User: The target is a head-closure protein from Bradyrhizobium: MAINLDVLLQSPIFDFWAVDCTFVPLKSQPSASSYPGRGILNTYSTDVTALDGSLYSDQRTILDIRESEFAVLPMQNDHVIIPVDCNNVPKGEYQIVDAVSDGGGQTMLTIRKYETVI

The starting design is a 67-residue minibinder: NPPNHNKSQPFYFVLKLLRKTHIQIVEEGGSKKEVLKAVKRIFKKFKPYMKKDEKEFFEKLIKFIAQ

In silico complex, binder last:
């Protein structure tokens, strides 16, 4: 019997761990309205060496998405709205700064808080 | 309305390993039974380091695959 990875693993992973969010398809679908979706939030730190040799921590916020849940995949420069504080990720609007597919039905979105300027 | 679950940063790696293992089993023509064995092995290996929600996820996943 053939195994459907999306049904057998991706569905239960996302049902358990995903948070609800709103996708704002500014780049992927410029004429479309925002739409509901979900993703798995992660935050982790990496050490980065500055040009002066000092070491500092760089925070990364990742939103993993299940590709089969999207008619059009979110992409770089789309936004996503996180409606509640979750997993040390503050609520608010985020910009997608990178999108990488794993070739197996999951896309890793790197997101950063979108700061409104004046 | 699903519960709001939190996971540790190391557990994110466990989810990636779980995914990679499933992909390998599918590519090798493996069965659902082989998937279940692999999930149980990963759970046993990492269980001492898991938080309550992380253990709960694995217990639910195992039941889901076994049905």
């Amino acid at each position: 019997m053939a195994i459907n990875l999306d049904v057998l693993l991706q569905s239960p992973i996302f049902d358990f761990w995903a948070v609800d969010c709103t996708f704002v398809p500014l780049k992927s679908q410029p004429s479309a309205s925002s739409y509901p979706g979900r993703g798995i939030l992660n935050t982790y730190s990496t050490d980065v060496t500055a040009l002066d040799g000092s070491l500092y921590s760089d925070q990364r916020t990742i939103l993993d998405i299940r590709e089969s849940e999207f008619a059009v995949l979110p992409m770089q420069n789309d936004h996503v709205i996180i409606p509640v504080d979750c997993n040390n990720v503050p609520k608010g609007e985020y910009q997608i700064v990178d999108a990488v597919s794993d070739g197996g039905g999951q896309t890793m979105l790197t997101i950063r808080k979108y700061e409104t300027v004046i | 309305n699903p519960p709001n679950h939190n996971k540790s940063q190391p557990f994110y790696f466990v989810l990636k390993l779980l995914r990679k293992t499933h992909i390998q089993i599918v590519e090798e023509g493996g069965s659902k039974k082989e998937v279940l064995k692999a999930v149980k092995r990963i759970f046993k290996k990492f269980k001492p380091y898991m938080k309550k929600d992380e253990k709960e996820f694995f217990e639910k996943l195992i039941k889901f695959i076994a049905q």

Where do they meet?

Expert: Binder helices 1 and 3 cover a hydrophobic stretch of the target formed by Leu5, Leu8, Leu9, Pro12, Ile13, Phe16 and Trp17. Around it, the binder's opening loop and helix 1 make polar contacts with target Asn42, Asp64, Asn87 and Asp102. Every structure and effect described here is computed rather than measured. Each design is compared with the reference, meaning the best binder so far.

User: What happens to the binder with His5Val, Gln9Ser, Arg19Met and Gly30Trp together?

Expert: They are predicted to destabilize the complex greatly, leaving no reliable placement for the binder. Methionine cannot keep Arg19's salt bridge to target Asp102, and serine may fall short of target Tyr44, which Gln9 touches. The two loop positions start with little contact, but no swap can be blamed individually.

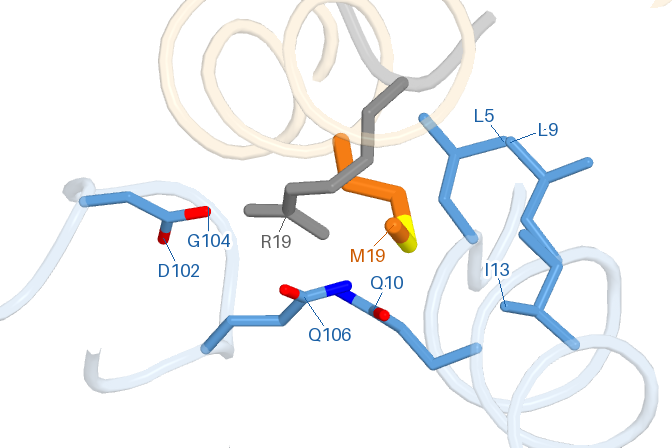
Arg19Met near target Gln10, Asp102 and Gln106, with the old side chain gray, the new one orange and target residues blue. In every panel, a dashed line is a polar contact in that particular model; the text goes by what most predictions agree on, which may be fewer bonds.

User: And Phe11Leu, in helix 1?

Expert: It is predicted to be very harmful. Leucine still meets target Trp17, but the binder shifts, losing Lys7's hydrogen bonds to target Leu41 and Asn42 and Gln9's contact with target Tyr44. The aromatic ring may help position the helix.

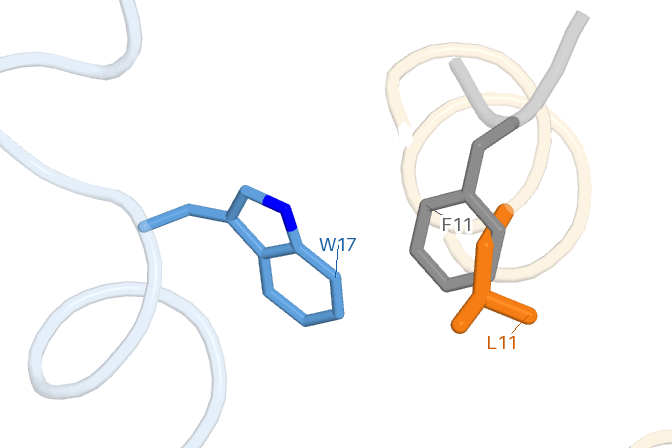
Phe11Leu beside target Trp17.

User: What about His22Phe, further along that helix?

Expert: This swap is predicted to stabilize the complex, and the design becomes the reference. Histidine touches target Leu5 and Leu9; phenylalanine keeps both and adds Leu8, although binder Val35 loses its own contact there. A nonpolar ring plausibly suits this leucine cluster better.

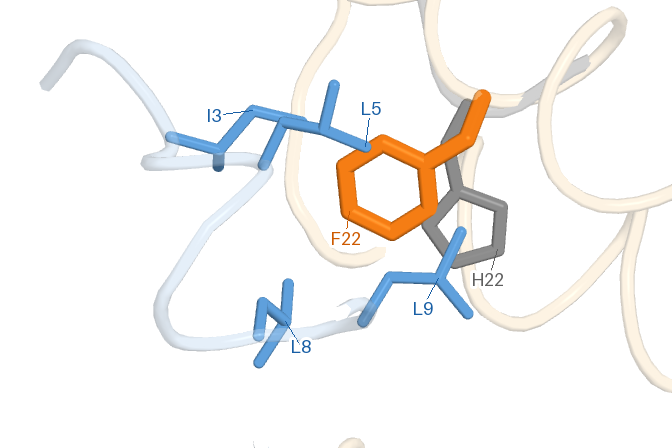
His22Phe among target Leu5, Leu8 and Leu9.

User: How does Asn4Tyr fare, in the opening loop?

Expert: It is predicted to be helpful and is carried forward. Asparagine has no steady partner, whereas tyrosine lies against target Val19 and Val84 and hydrogen-bonds to the side chain and backbone of Asp20. A ring tipped with a hydroxyl seems to match this partly greasy, partly polar patch.

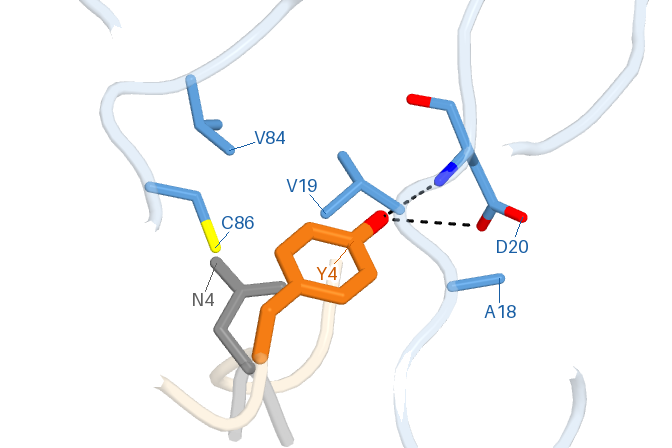
Asn4Tyr near target Val19, Asp20 and Val84.

User: And Lys7Met, in the same loop?

Expert: The prediction is that it is harmless, with no gain, so the reference stays. Methionine keeps the contact with target Trp17 but gives up hydrogen bonds to Leu41, Asn42 and Asn87, suggesting that the side chain's nonpolar length matters more than its charge.

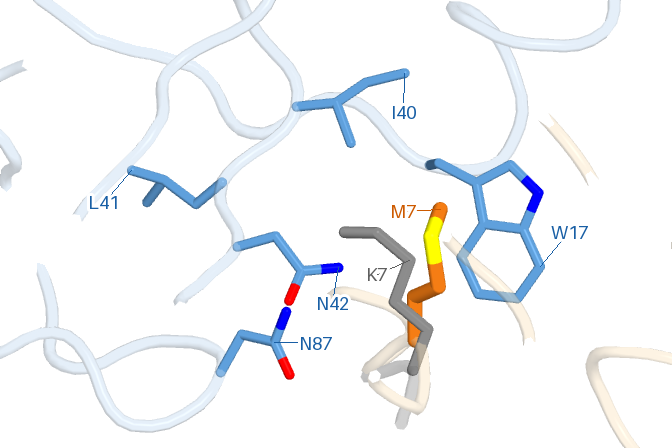
Lys7Met with target Trp17, Leu41, Asn42 and Asn87.

User: What does Lys60Met do in helix 3?

Expert: Predicted stability is about the same, and the swap is not kept. Methionine retains target Phe16 and also reaches Pro12, but the added contact brings no evident benefit.

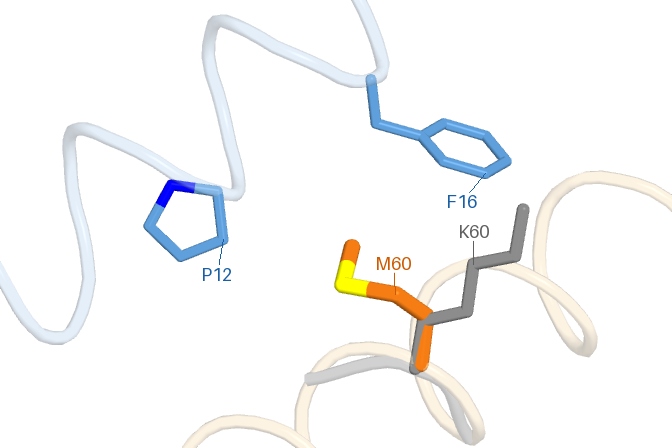
Lys60Met beside target Pro12 and Phe16.

User: What about Leu15Trp, in helix 1?

Expert: It is predicted to destabilize the complex severely. Leucine only grazes target Trp17, while tryptophan reaches Ile13, Ile40, Asp64 and Gln106 and hydrogen-bonds to Gln10. However, the binder loop's hydrogen bonds rearrange, and Tyr4 loses the one to target Asp20's side chain. Fitting the bulky ring may cost more than its contacts repay.

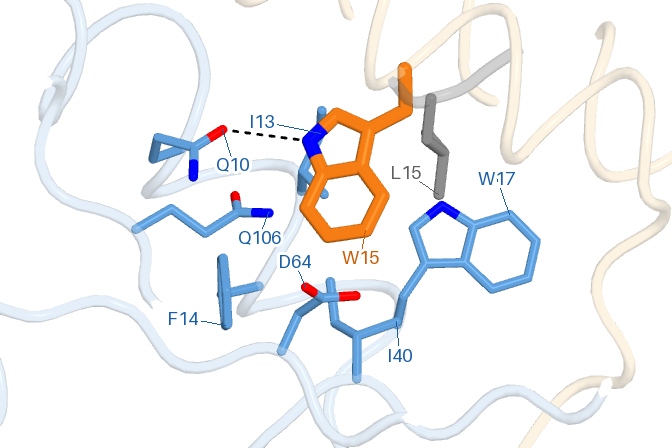
Leu15Trp among target Gln10, Ile13, Ile40, Asp64 and Gln106.

User: Suppose Asn6Ala, Phe22Lys, Glu54Asn and Phe57Ile come together?

Expert: That set is predicted to be very harmful, and the binder's position becomes uncertain. It puts a charge by the target's leucine cluster, removes a ring from target Ile13, Phe16 and Trp17, and shortens side chains that touch Asn87 and Trp17. Any of these could contribute.

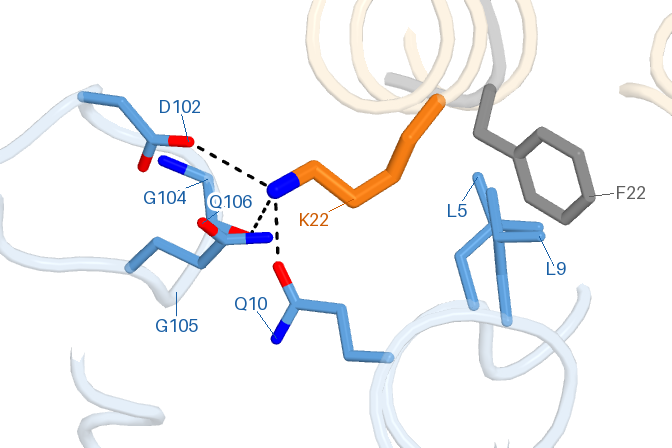
Phe22Lys with target Leu5, Leu9 and Asp102.

User: And His5Arg, Gln9Asn, Arg19Lys and Ile65Leu?

Expert: Together they are predicted to destabilize the complex greatly. Binder residue 5 leaves target Phe16 and Trp17 for a salt bridge with Asp64. Asn9 has no steady partner, Lys19 lacks the bridge to target Asp102, and Leu65 keeps target Leu8. The binder shifts and Tyr4 loses target Val19 and Asp20, which may explain the damage without identifying the responsible swap.

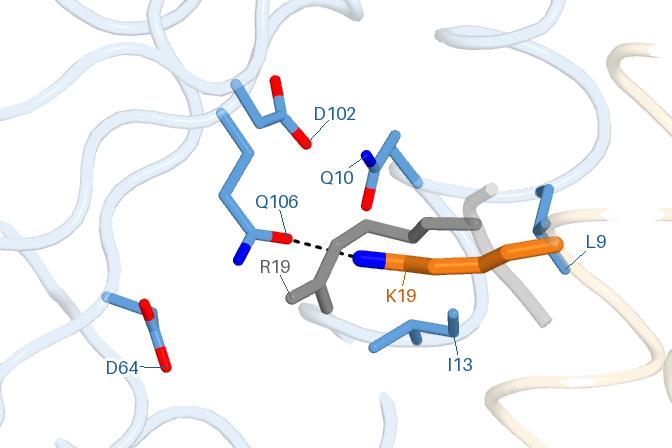
Arg19Lys near target Leu9, Asp102 and Gln106.

User: What of Leu18Trp, Arg19Met, Ser31Ala and Phe57Leu?

Expert: These are predicted to be very harmful, with no dependable binding arrangement. Extra bulk at target Leu9, a missing charge at Asp102 and a missing ring at Phe16 and Trp17 are all possible causes. Binder Ser31 has little contact to lose.

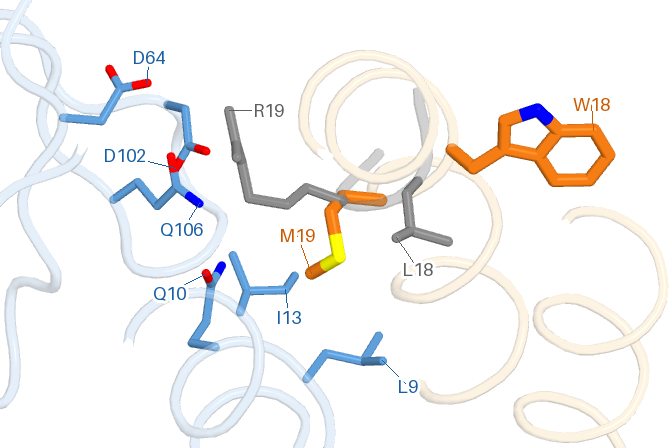
Arg19Met and Leu18Trp near target Leu9, Asp102 and Gln106.

User: How about Phe11Met?

Expert: A large destabilization is predicted. Methionine still touches target Trp17, yet binder Tyr4 loses its hydrogen bonds to target Asp20. Like leucine, a flexible nonpolar chain seems a poor substitute for the flat ring.

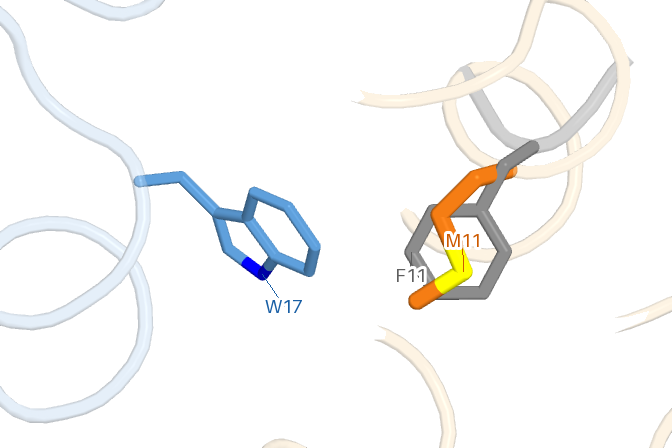
Phe11Met beside target Trp17.

User: And Val35Leu, in helix 2?

Expert: It is predicted to be harmless, leaving the reference unchanged. The longer side chain makes firmer contact with target Ile3, while binder Phe22 loses target Leu8, perhaps an even trade.

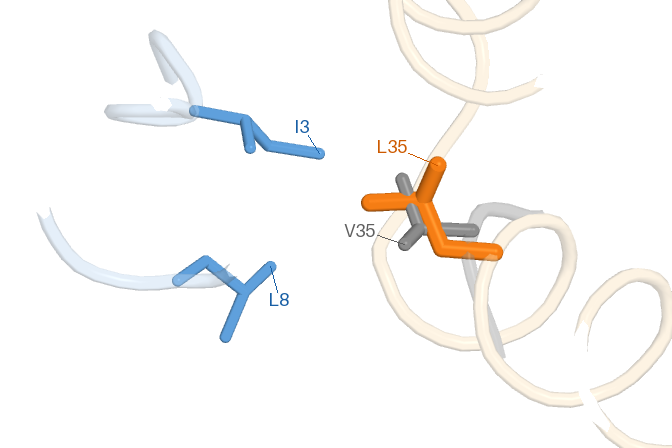
Val35Leu near target Ile3 and Leu8.

User: What does Gln9Asn do alone?

Expert: It is predicted to destabilize the complex strongly. Glutamine rests against target Thr43 and Tyr44; asparagine, one carbon shorter, holds neither. The binder shifts and Tyr4 loses target Val19 and Asp20, so reach appears to matter at this end of helix 1.

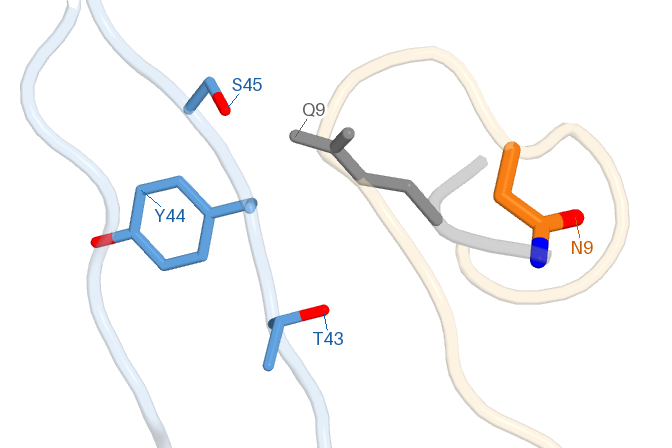
Gln9Asn near target Thr43, Tyr44 and Ser45.

User: And Phe11Leu, now that the reference carries Tyr4 and Phe22?

Expert: Again it is predicted to be very harmful. Contact with target Trp17 persists, but binder Tyr12 and Lys7 lose hydrogen bonds to target Asp64 and Asn87, respectively. New contacts with target Thr43 and Ile13 apparently do not compensate.

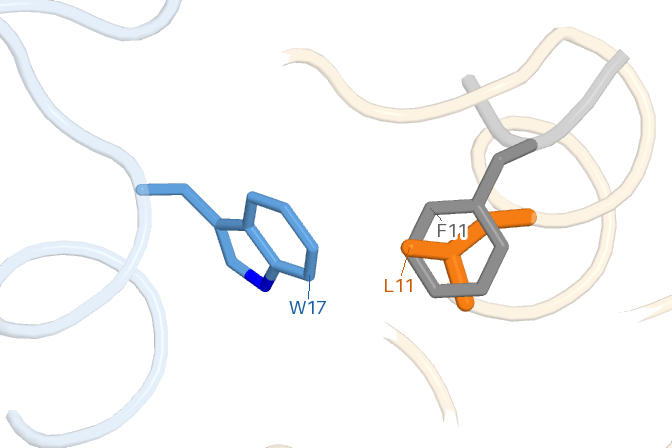
Phe11Leu next to target Trp17.

User: What about Tyr4Leu?

Expert: This is predicted to be harmful. Leucine finds no lasting partner, giving up target Val19, Val84 and Asp20. Hydrophobic character alone seems insufficient without tyrosine's reach and hydroxyl.

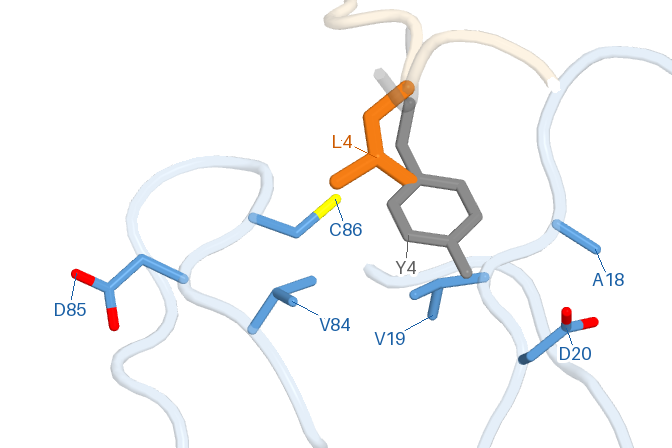
Tyr4Leu near target Val19, Asp20 and Val84.

User: How do Lys7Met, Arg19Lys, Val35Leu and Leu61Phe fare together?

Expert: They are predicted to stabilize the complex, and all four enter the reference. Met7 keeps target Trp17, and Leu35 meets target Ile3. Lys19 preserves the salt bridge to target Asp102 while trading a hydrogen bond with Gln106 for one with Gly104's backbone. In helix 3, Phe61 offers a larger surface to the same target residues, Leu9 and Pro12. Lys7Met and Val35Leu are each neutral alone, so the gain may come from the other swaps or from the combination.

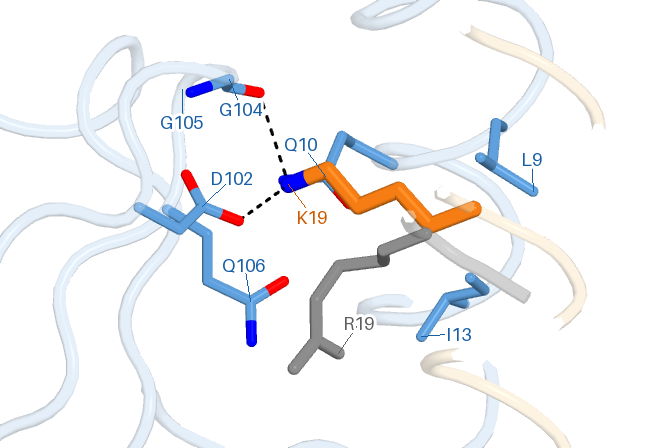
Arg19Lys with target Leu9, Asp102, Gly104 and Gln106.

User: And Lys32Arg, in helix 2?

Expert: It is predicted to be harmless but is not adopted. Both positively charged side chains only brush target Ile3 and Leu8, so the interface hardly changes.

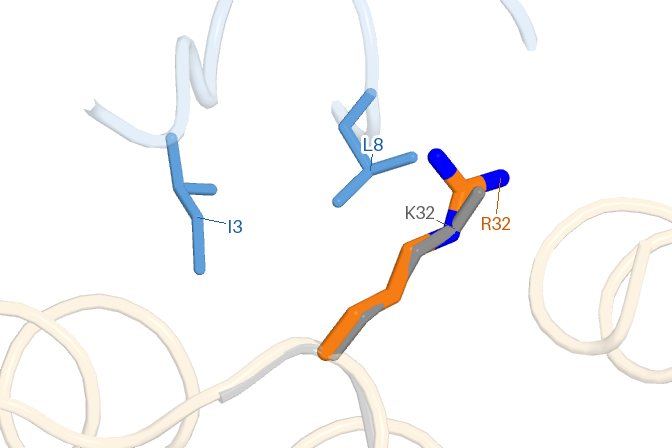
Lys32Arg near target Ile3 and Leu8.

User: What about Asp53Glu, in helix 3?

Expert: The predicted effect is neutral, and the reference stands. Lengthening the acidic side chain still leaves it at the fringe of target Phe16 and Trp17.

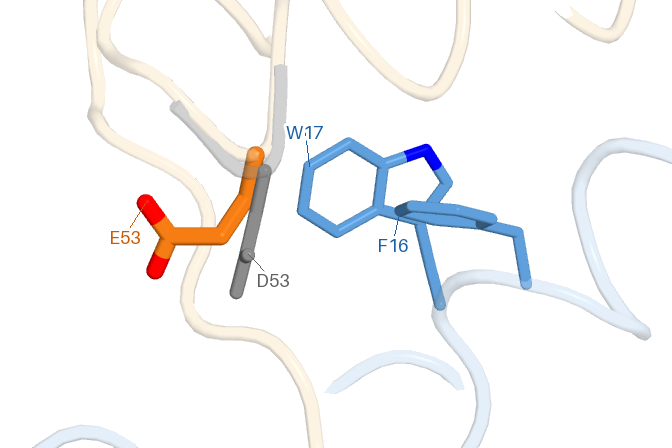
Asp53Glu near target Phe16 and Trp17.

User: And Met7Asp, Leu15Val, Ile23Trp and Lys32Trp?

Expert: The combination is predicted to destabilize the complex greatly. Binder residue 7 leaves target Trp17 to hydrogen-bond with Thr43 and Ser45, and residue 23 moves from target Leu5 to Gly104. Val15 touches target Ile13 and Trp17, and Trp32 settles against target Ile3 and Leu8. The whole binder shifts, taking Tyr4 away from target Val19 and Asp20, a loss that may outweigh the new contacts.

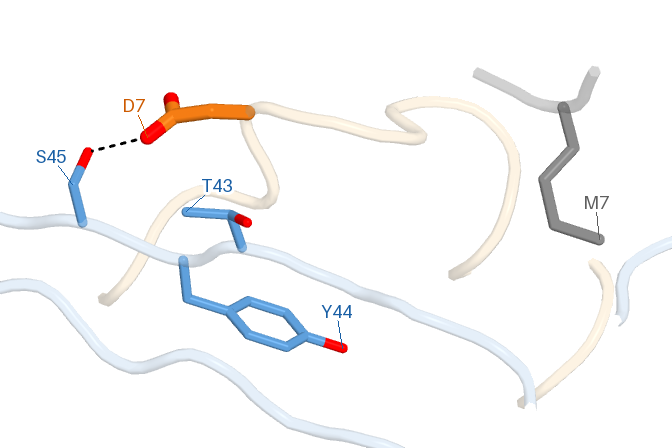
Met7Asp near target Thr43, Tyr44 and Ser45, with the old binder laid onto the new pose.

User: Which design comes out best overall?

Expert: The one carrying Asn4Tyr, Lys7Met, Arg19Lys, His22Phe, Val35Leu and Leu61Phe, whose complex is predicted to be far more stable than the starting one: NPPYHNMSQPFYFVLKLLKKTFIQIVEEGGSKKELLKAVKRIFKKFKPYMKKDEKEFFEKFIKFIAQ

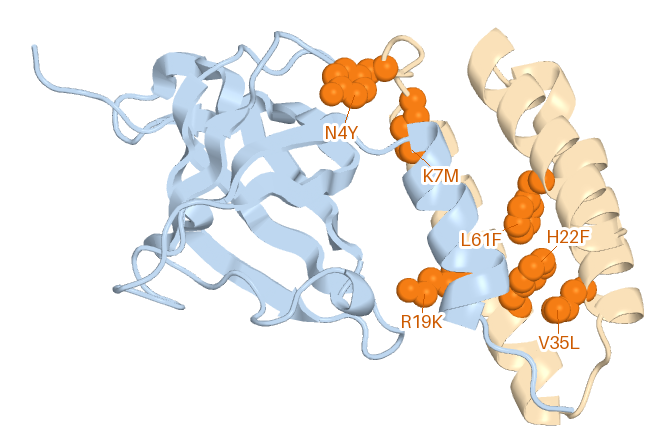
The final complex, with the target pale blue, the binder pale orange and side chains that differ from the start as orange spheres.

User: So what does this target want from a binder?

Expert: The predictions favor nonpolar cover for its hydrophobic stretch, especially binder Phe22 against target Leu5 and Leu9, and binder Phe11 against target Trp17. Binder Phe57, Phe61 and Phe64 extend that cover, though none is tested alone.

Around this core, they favor tyrosine at binder position 4 for target Val19, Asp20 and Val84, and glutamine at 9 for target Tyr44. Binder Tyr12 hydrogen-bonds to target Asp64, and a positive charge at 19 probably suits target Asp102, though that position only changes alongside others. Binder positions 7, 32, 35, 53 and 60 tolerate the single swaps tried.

The predictions argue against leucine or methionine at 11, shorter side chains at 4 or 9, and tryptophan at 15. Extra local contacts are not expected to help when they unsettle the rest of the interface.